Scientist: The site I'm looking at poses a mixed chemical problem. It is a largely helical surface where leucine, isoleucine and phenylalanine side chains sit among lysines, arginines and glutamates, so a binder has to cover grease and satisfy charge at once. The target is a bacterial transcriptional regulator of the HxlR family, and the binder is a nanobody.
Target sequence: MKKQRKPSDFCCPVELTLNVIGGKWKSVILFYLINKGTLRFNEFRRLMPRITLQMLTNQLRELEVDGVVHREVYPQVPPKVEYSLTPFGKSLEPIILLMLEWGRRHEKRLLAGTGEGAEAPLEEMGAPVEVPVRPPRRAYPGRA
Starting nanobody: EVQLVESGGGLVQAGGSLRLSCVASGIILKGFINAWYRQPPGNERDWVATISRHVAVYADSVKGRFTVSRDNAKNTLYLQMNSLEPEDTATYYCWDYDHKIWGQGTLVTVSS

In silico complex, binder last:
Amino acid sequence: MKKQRKPSDFCCPVELTLNVIGGKWKSVILFYLINKGTLRFNEFRRLMPRITLQMLTNQLRELEVDGVVHREVYPQVPPKVEYSLTPFGKSLEPIILLMLEWGRRHEKRLLAGTGEGAEAPLEEMGAPVEVPVRPPRRAYPGRA
Amino acid sequence: EVQLVESGGGLVQAGGSLRLSCVASGIILKGFINAWYRQPPGNERDWVATISRHVAVYADSVKGRFTVSRDNAKNTLYLQMNSLEPEDTATYYCWDYDHKIWGQGTLVTVSS
């Protein structure tokens, strides 16, 4: 799929980067590999419960083909399969960390889902606390 | 119990330096991604620096002045703060992305 793109499809280097890490799931997979080091397929599924089996398979395969992720099969019974970053994949680490922190800093705005005046806010009494940036714990200093 | 405990804050003159420490207990910082955040008086918590196993990234406002580091043997995250400015006044918190926990904070006050 990615090897079918033509040079004329890319007007700037950011597009080349997006061909490698673009979409919803590839950067999230890379975040977990940075944070956890080595993961098996089902560990990804537990960390990302909304990804489908087929999507995760396809995303990992594309990352492997692009040389970003290494898939290691250990010859034991039953076989153990692990995923980790290649040296080339590790070069993406600063980018992924900056994406993480940008998303964290703007989480409240981004989860609102709309600009001004587009949709009513999502409000529910007693709703679960899935507020993006969590406030500090009760004991945090600076409050009397 | 799992906790992060910051220390090293205090009052310092503009242009001065401080080194903050964050000691983890009940967890190992080998989760690879830890961060420093700060909360200026009356403001929301803001990102300062993030470190993984091999790299560190910084907010533009502190780049070149602050350095994050980690000693895995001492299970401690550090923030070296140089050329401090009054705008750096805040309570500084460490954060662990793997366990999603905050420390209790340490206050840094930079006087002009």

Colleague: Two things to keep in mind. Nobody has measured binding here: the structures and the effects alike come out of a structure prediction model. And residues are numbered straight along each chain, not by an antibody scheme. Each mutant is built on the baseline, which changes only when a mutant is predicted to bind better.

In the starting model, CDR1 places Ile33 against the target's Phe31, Ile34, Asn35 and Leu97. CDR2 lies along the target's Glu93, Pro94 and Leu97, and CDR3 reaches Lys36, Leu100, Glu101 and Arg104.

Scientist: Start with S52N plus Y97A. Is that mutant worth pursuing for binding?

Colleague: No, it is predicted to bind far worse than the baseline. Ser52, in CDR2, hydrogen-bonds to the target's Glu93 and touches Leu97. Tyr97, in CDR3, packs on Leu100 and Glu101 and hydrogen-bonds to Glu101. With both mutations the model finds no placement it trusts. Alanine is probably too small to replace the tyrosine's contacts, though S52N may share the blame.

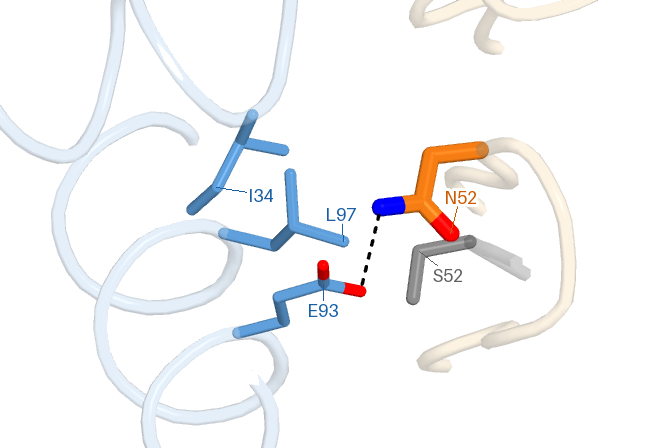
Close-up of S52N with the target's Ile34, Glu93 and Leu97; the old side chain is gray, the new one orange and the target's residues blue. The close-ups each come from a single predicted structure, whose polar contacts are dashed; a bond that most other predictions lack is treated as absent in the text.

Scientist: Is the binder improved by S52T together with K100L?

Colleague: It appears not; predicted binding worsens greatly. Threonine keeps serine's hydroxyl and adds a methyl group, yet the model no longer docks the nanobody reliably. Lys100, in CDR3, has no lasting contact with the target to lose. One possibility is that there is little spare room at 52, but the pair doesn't separate the two effects.

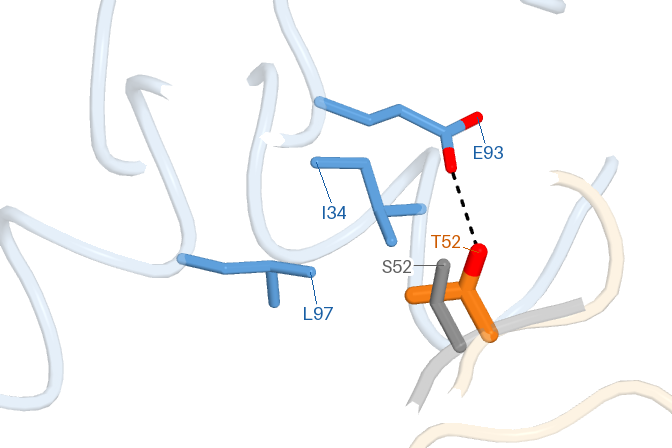
Close-up of S52T with the target's Ile34, Glu93 and Leu97.

Scientist: Does V55I with W95F make this a better binder?

Colleague: No, a worse one, by prediction. Val55, in CDR2, packs on the target's Glu93 and Pro94, and isoleucine keeps both and adds Leu97. In CDR3, Phe95 still packs on Arg104, as Trp95 does. Even the framework's Tyr37 gains packing on Glu101. The contacts don't explain the loss, so it's a reminder that more contacts need not mean a better prediction.

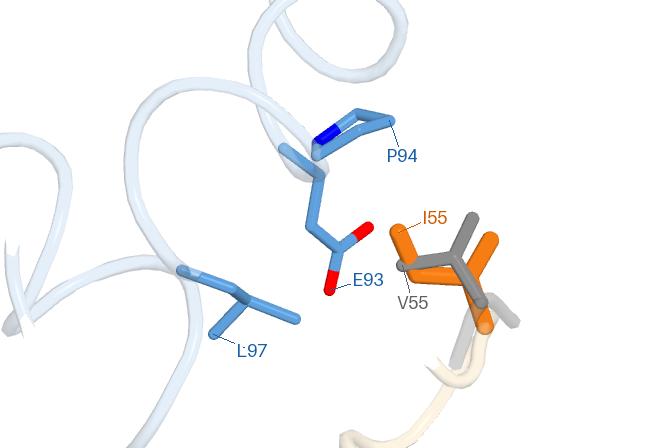
Close-up of V55I with the target's Glu93, Pro94 and Leu97.

Scientist: Next, V57F, D98E, K100D and I101W, all at once. Is this mutant likely to be harmful to binding?

Colleague: Yes, likely very harmful, according to the model, which can't settle on a pose. Val57, in CDR2, nestles against the target's Pro94, Leu97 and Leu98. Asp98, in CDR3, forms a salt bridge with Lys36. Lys100 and Ile101 make no steady contact. Phenylalanine may be too bulky for the spot Val57 fills, but four mutations together leave that unproven.

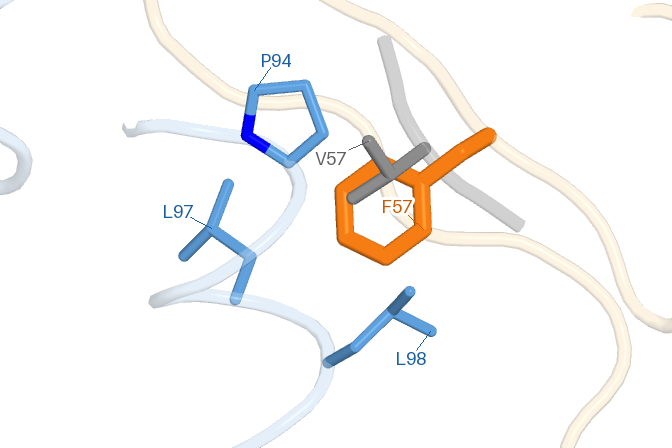
Close-up of V57F with the target's Pro94, Leu97 and Leu98.

Scientist: Would you be able to tell me whether Y97V plus D98N damages the interface?

Colleague: Yes, binding likely suffers in the prediction, though the nanobody still docks, in a shifted pose. Val97 packs on the target's Phe31 and Leu100 but loses Glu101 altogether, both packing and hydrogen bond. Asn98 keeps a hydrogen bond to Lys36 in place of the salt bridge, and His54 in CDR2 picks up packing on Glu93. The likeliest cost is the lost polar link to Glu101, which valine's side chain cannot make.

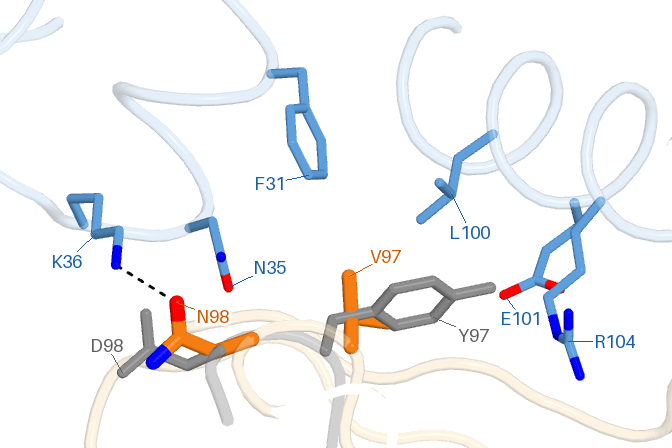
Close-up of Y97V and D98N with the target's Phe31, Asn35, Lys36, Leu100, Glu101 and Arg104.

Scientist: Is the A35R, V55F mutant worth pursuing for binding?

Colleague: No, it is expected to bind far worse than the baseline, with no dependable pose. Ala35, in CDR1, only grazes the target's Glu101, while Val55 packs on Glu93 and Pro94. Arginine has the right charge to meet a glutamate, but both replacements are much larger than what they replace, and that bulk may be what the interface can't absorb. Which one matters more is open.

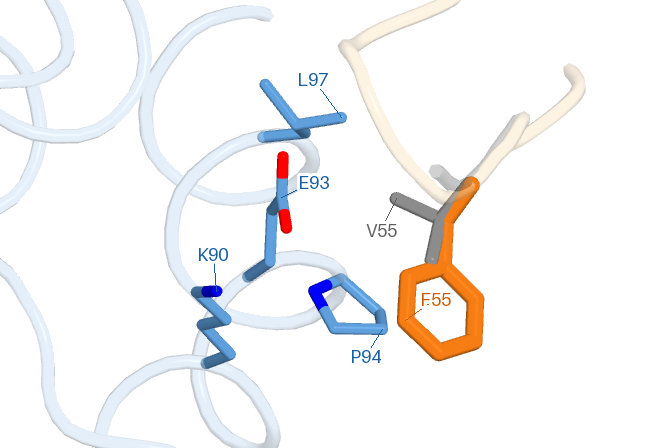
Close-up of V55F, laid onto the earlier design's pose, with the target's Lys90, Glu93, Pro94 and Leu97.

Scientist: And is the binder improved by F32S, H54Y, Y97L and D98N?

Colleague: It appears not; predicted binding drops sharply and the pose dissolves. At stake are Phe32 in CDR1, which packs on the target's Asn35 and Lys36; His54, which brushes Glu93; Tyr97 with its Leu100 and Glu101 contacts; and Asp98 with its salt bridge to Lys36. Leucine at 97 is greasy but can't hydrogen-bond to Glu101, a plausible part of the trouble. Nothing here isolates H54Y.

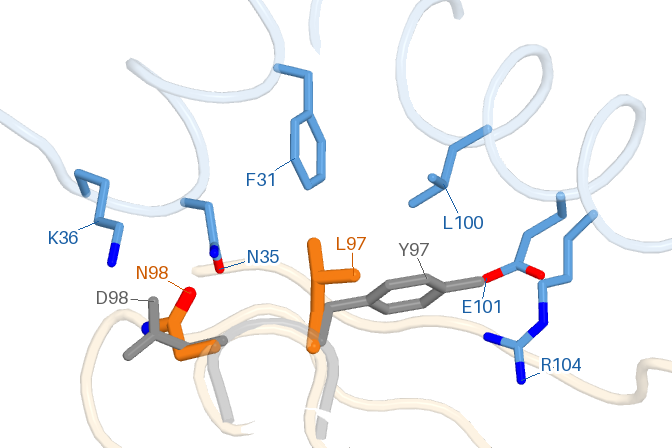
Close-up of Y97L and D98N, laid onto the earlier design's pose, with the target's Phe31, Asn35, Lys36, Leu100, Glu101 and Arg104.

Scientist: Does V55I with Y97F make it a better binder?

Colleague: No, a far worse one, the model suggests, again without a trustworthy pose. Y97F is a subtle mutation: the ring stays and only the hydroxyl goes. That hints that the hydrogen bond to the target's Glu101 matters as well as the aromatic bulk. V55I is a passenger that can't be excluded, although it still docks when paired with W95F.

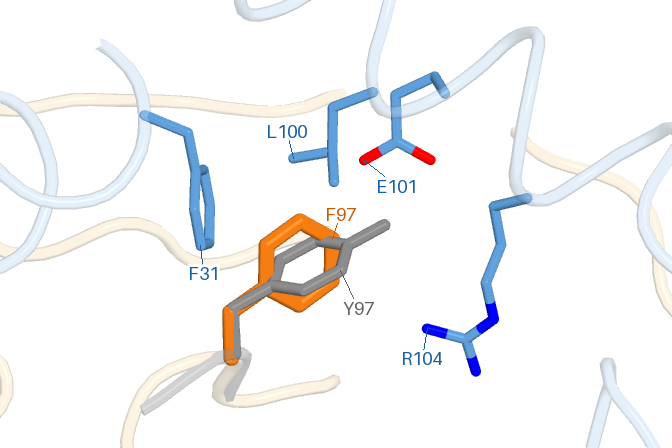
Close-up of Y97F, laid onto the earlier design's pose, with the target's Phe31, Leu100, Glu101 and Arg104.

Scientist: Take S52G, V57P, W95F and Y97V. Is that mutant likely to be harmful?

Colleague: Yes, likely very harmful; the predicted complex falls apart. The mutations touch Ser52's contacts with the target's Glu93 and Leu97, Val57's packing on Pro94, Leu97 and Leu98, Trp95's on Arg104, and Tyr97's on Leu100 and Glu101. Y97V and W95F each still dock in other pairings, so the new elements are glycine at 52 and proline at 57. Proline's rigidity could disturb the loop, but the set can't show it.

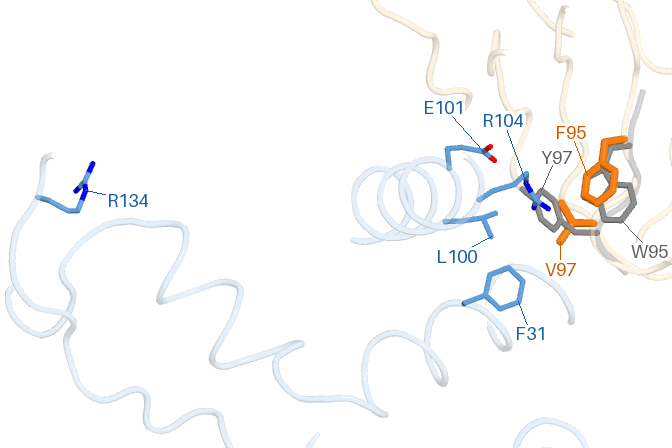
Close-up of Y97V and W95F with the target's Phe31, Leu100, Glu101, Arg104 and Arg134.

Scientist: Would you be able to tell me whether Y97W plus H99R damages the interface?

Colleague: No, it likely benefits binding, on the model's reading. Trp97 keeps the packing on the target's Leu100 and Glu101 and the hydrogen bond to Glu101, and adds packing on Arg104. Position 99, also in CDR3, has no steady target contact before or after. The pose shifts, and His54 now packs on Glu93. A larger aromatic that can still hydrogen-bond seems to suit this spot, though H99R comes along untested by itself. Both mutations enter the baseline.

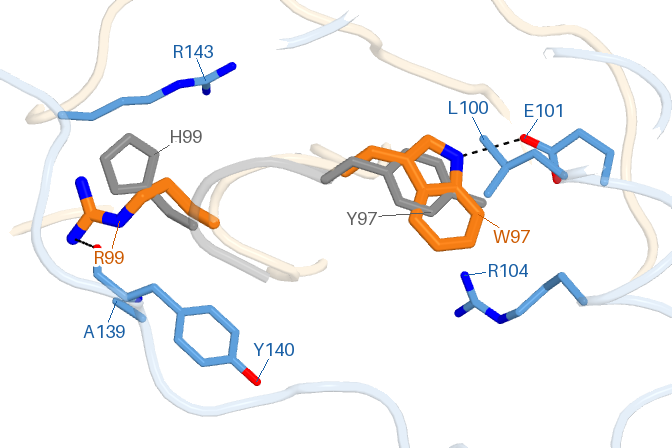
Close-up of Y97W and H99R with the target's Leu100, Glu101, Arg104, Ala139, Tyr140 and Arg143.

Scientist: On that new baseline, is D98Y with I101L worth pursuing for binding?

Colleague: No, it is predicted to bind far worse. In the shifted pose Asp98 hydrogen-bonds to the target's Asn35 as well as bridging to Lys36. Tyr98 instead packs on both and hydrogen-bonds to Lys36. Position 101 stays out of steady contact, while Ile33 gains Leu100. The salt bridge is gone, but the remaining contacts look respectable and don't account for so large a drop.

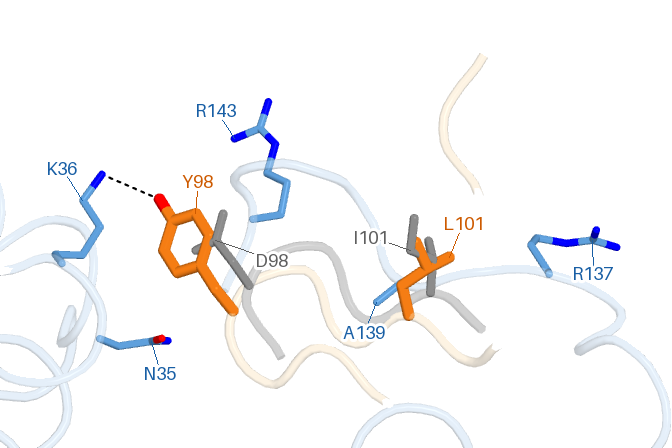
Close-up of D98Y and I101L with the target's Asn35, Lys36, Arg137, Ala139 and Arg143.

Scientist: Is the binder improved by I33R and W97L?

Colleague: It appears not; binding worsens greatly in the prediction, and no pose holds up. Ile33 packs on the target's Phe31, Ile34, Asn35 and Leu97, and its backbone hydrogen-bonds to Asn35. Trp97 covers Leu100, Glu101 and Arg104. Putting a charged arginine among mostly greasy neighbors is a likely problem, and W97L also removes the hydrogen bond to Glu101. The two losses can't be told apart.

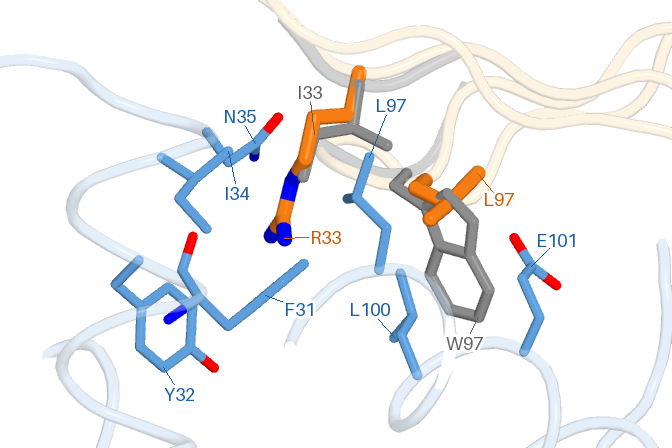
Close-up of I33R and W97L, laid onto the earlier design's pose, with the target's Phe31, Tyr32, Ile34, Asn35, Leu97, Leu100 and Glu101.

Scientist: Does S52G with V55S make this a better binder?

Colleague: Yes, it does, as far as the model can tell. Gly52 gives up serine's hydrogen bond and only skims the target's Glu93 and Leu97. Ser55 more than fills in: its side chain and its backbone both hydrogen-bond to Glu93, and it still packs on Pro94. As the pose shifts, the backbones of Arg53 and His54 also bond to Glu93, and Arg53's side chain reaches the backbone of Ile34. A small polar residue at 55 plausibly suits a glutamate neighbor better than valine does. Both mutations carry forward.

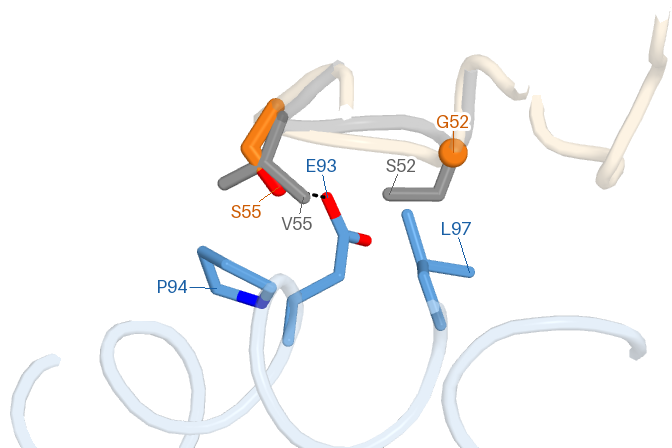
Close-up of V55S and S52G, with the old binder laid onto the new pose, and the target's Glu93, Pro94 and Leu97.

Scientist: Now F32L, N34L, H54Y and D98L. Is that likely to be harmful to binding?

Colleague: No, likely beneficial, by prediction. Leu32 keeps the packing on the target's Asn35, and position 34, in CDR1, has no steady contact either way. Tyr54 holds what His54 has: packing on Lys90 and Glu93 and a backbone hydrogen bond to Glu93. Leu98 trades the polar contacts with Asn35 and Lys36 for packing on Tyr32 and Asn35. In the shifted pose Trp97 adds Phe31, and Arg53 packs on Ile34 and also bonds to the backbone of Asn35, while framework Trp102 lets go of Arg104. The gain may come from greasier packing around CDR3, but no single mutation earns the credit. All four join the baseline.

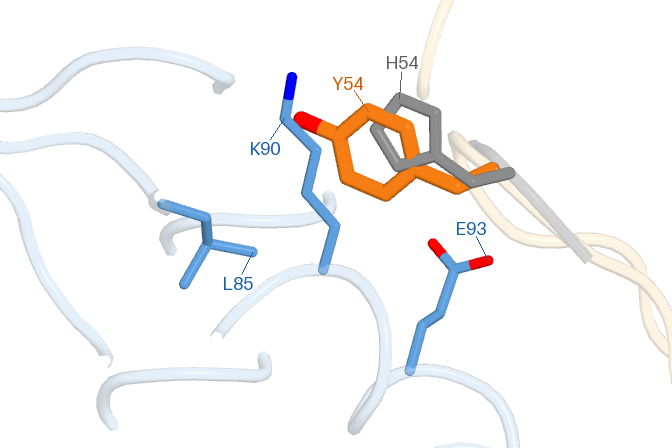
Close-up of H54Y with the target's Leu85, Lys90 and Glu93.

Scientist: Would you be able to tell me whether K30S, L32K, Y54H and L98G damage the interface?

Colleague: Yes, binding likely suffers, the model indicates. Lys32 and Gly98 are each left with only a faint touch on the target's Asn35, and Leu98's packing on Tyr32 disappears. His54 keeps Lys90 and its backbone bond to Glu93 but loses the packing on Glu93. Position 30, in CDR1, has no steady contact in either version, and Trp102 recovers Arg104. Lost side-chain packing is the likely reason, spread over several positions, so the baseline stands.

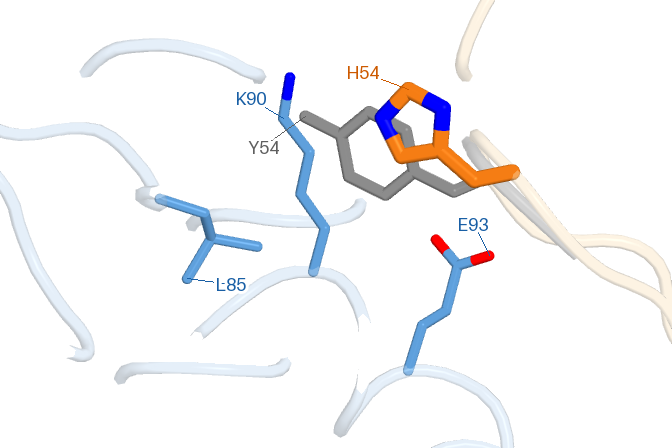
Close-up of Y54H with the target's Leu85, Lys90 and Glu93.

Scientist: Where does that leave the design?

Colleague: The best design is the baseline carrying F32L, N34L, S52G, H54Y, V55S, Y97W, D98L and H99R. It is predicted to bind far better than the start, with a confidently modelled interface.
Final nanobody: EVQLVESGGGLVQAGGSLRLSCVASGIILKGLILAWYRQPPGNERDWVATIGRYSAVYADSVKGRFTVSRDNAKNTLYLQMNSLEPEDTATYYCWDWLRKIWGQGTLVTVSS

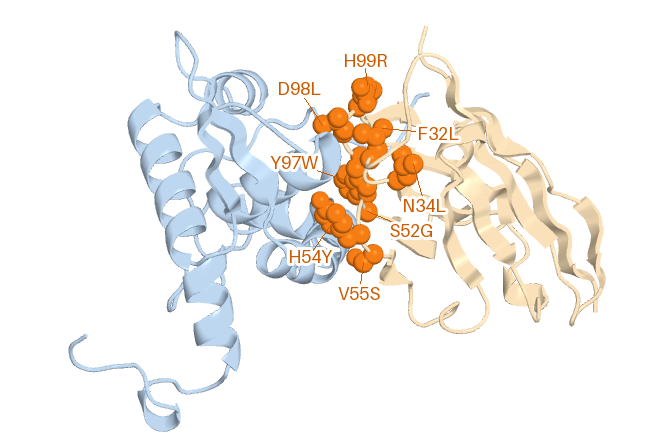
The whole final complex, with the target pale blue, the binder pale orange and the side chains that differ from the start as orange spheres.

Scientist: So what does this target want from a binder?

Colleague: The predictions favor a large aromatic at 97 that also hydrogen-bonds to the target's Glu101. Tryptophan does best; alanine, valine, leucine and phenylalanine all appear in losing mutants, always with company.

Around Glu93, they favor a compact, polar CDR2: serine at 55, with Arg53 and Tyr54 alongside. Isoleucine and phenylalanine at 55 fare badly in their combinations. At 52, asparagine and threonine sit in failed mutants, while glycine appears in one failure and one success, so its value depends on the company it keeps.

Against the greasy patch of Phe31, Ile34, Leu97 and Leu98, keep Ile33 and Val57. Arginine at 33, and phenylalanine or proline at 57, look risky.

At 32 and 98, leucine is the current choice, with less certainty, since those mutations arrive together. The salt bridge from Asp98 to Lys36 turns out to be dispensable in the right setting, yet tyrosine there does poorly. One loose end is Arg99, which sits near Lys36 with the same charge; a neutral or acidic residue there is a reasonable idea that remains untested.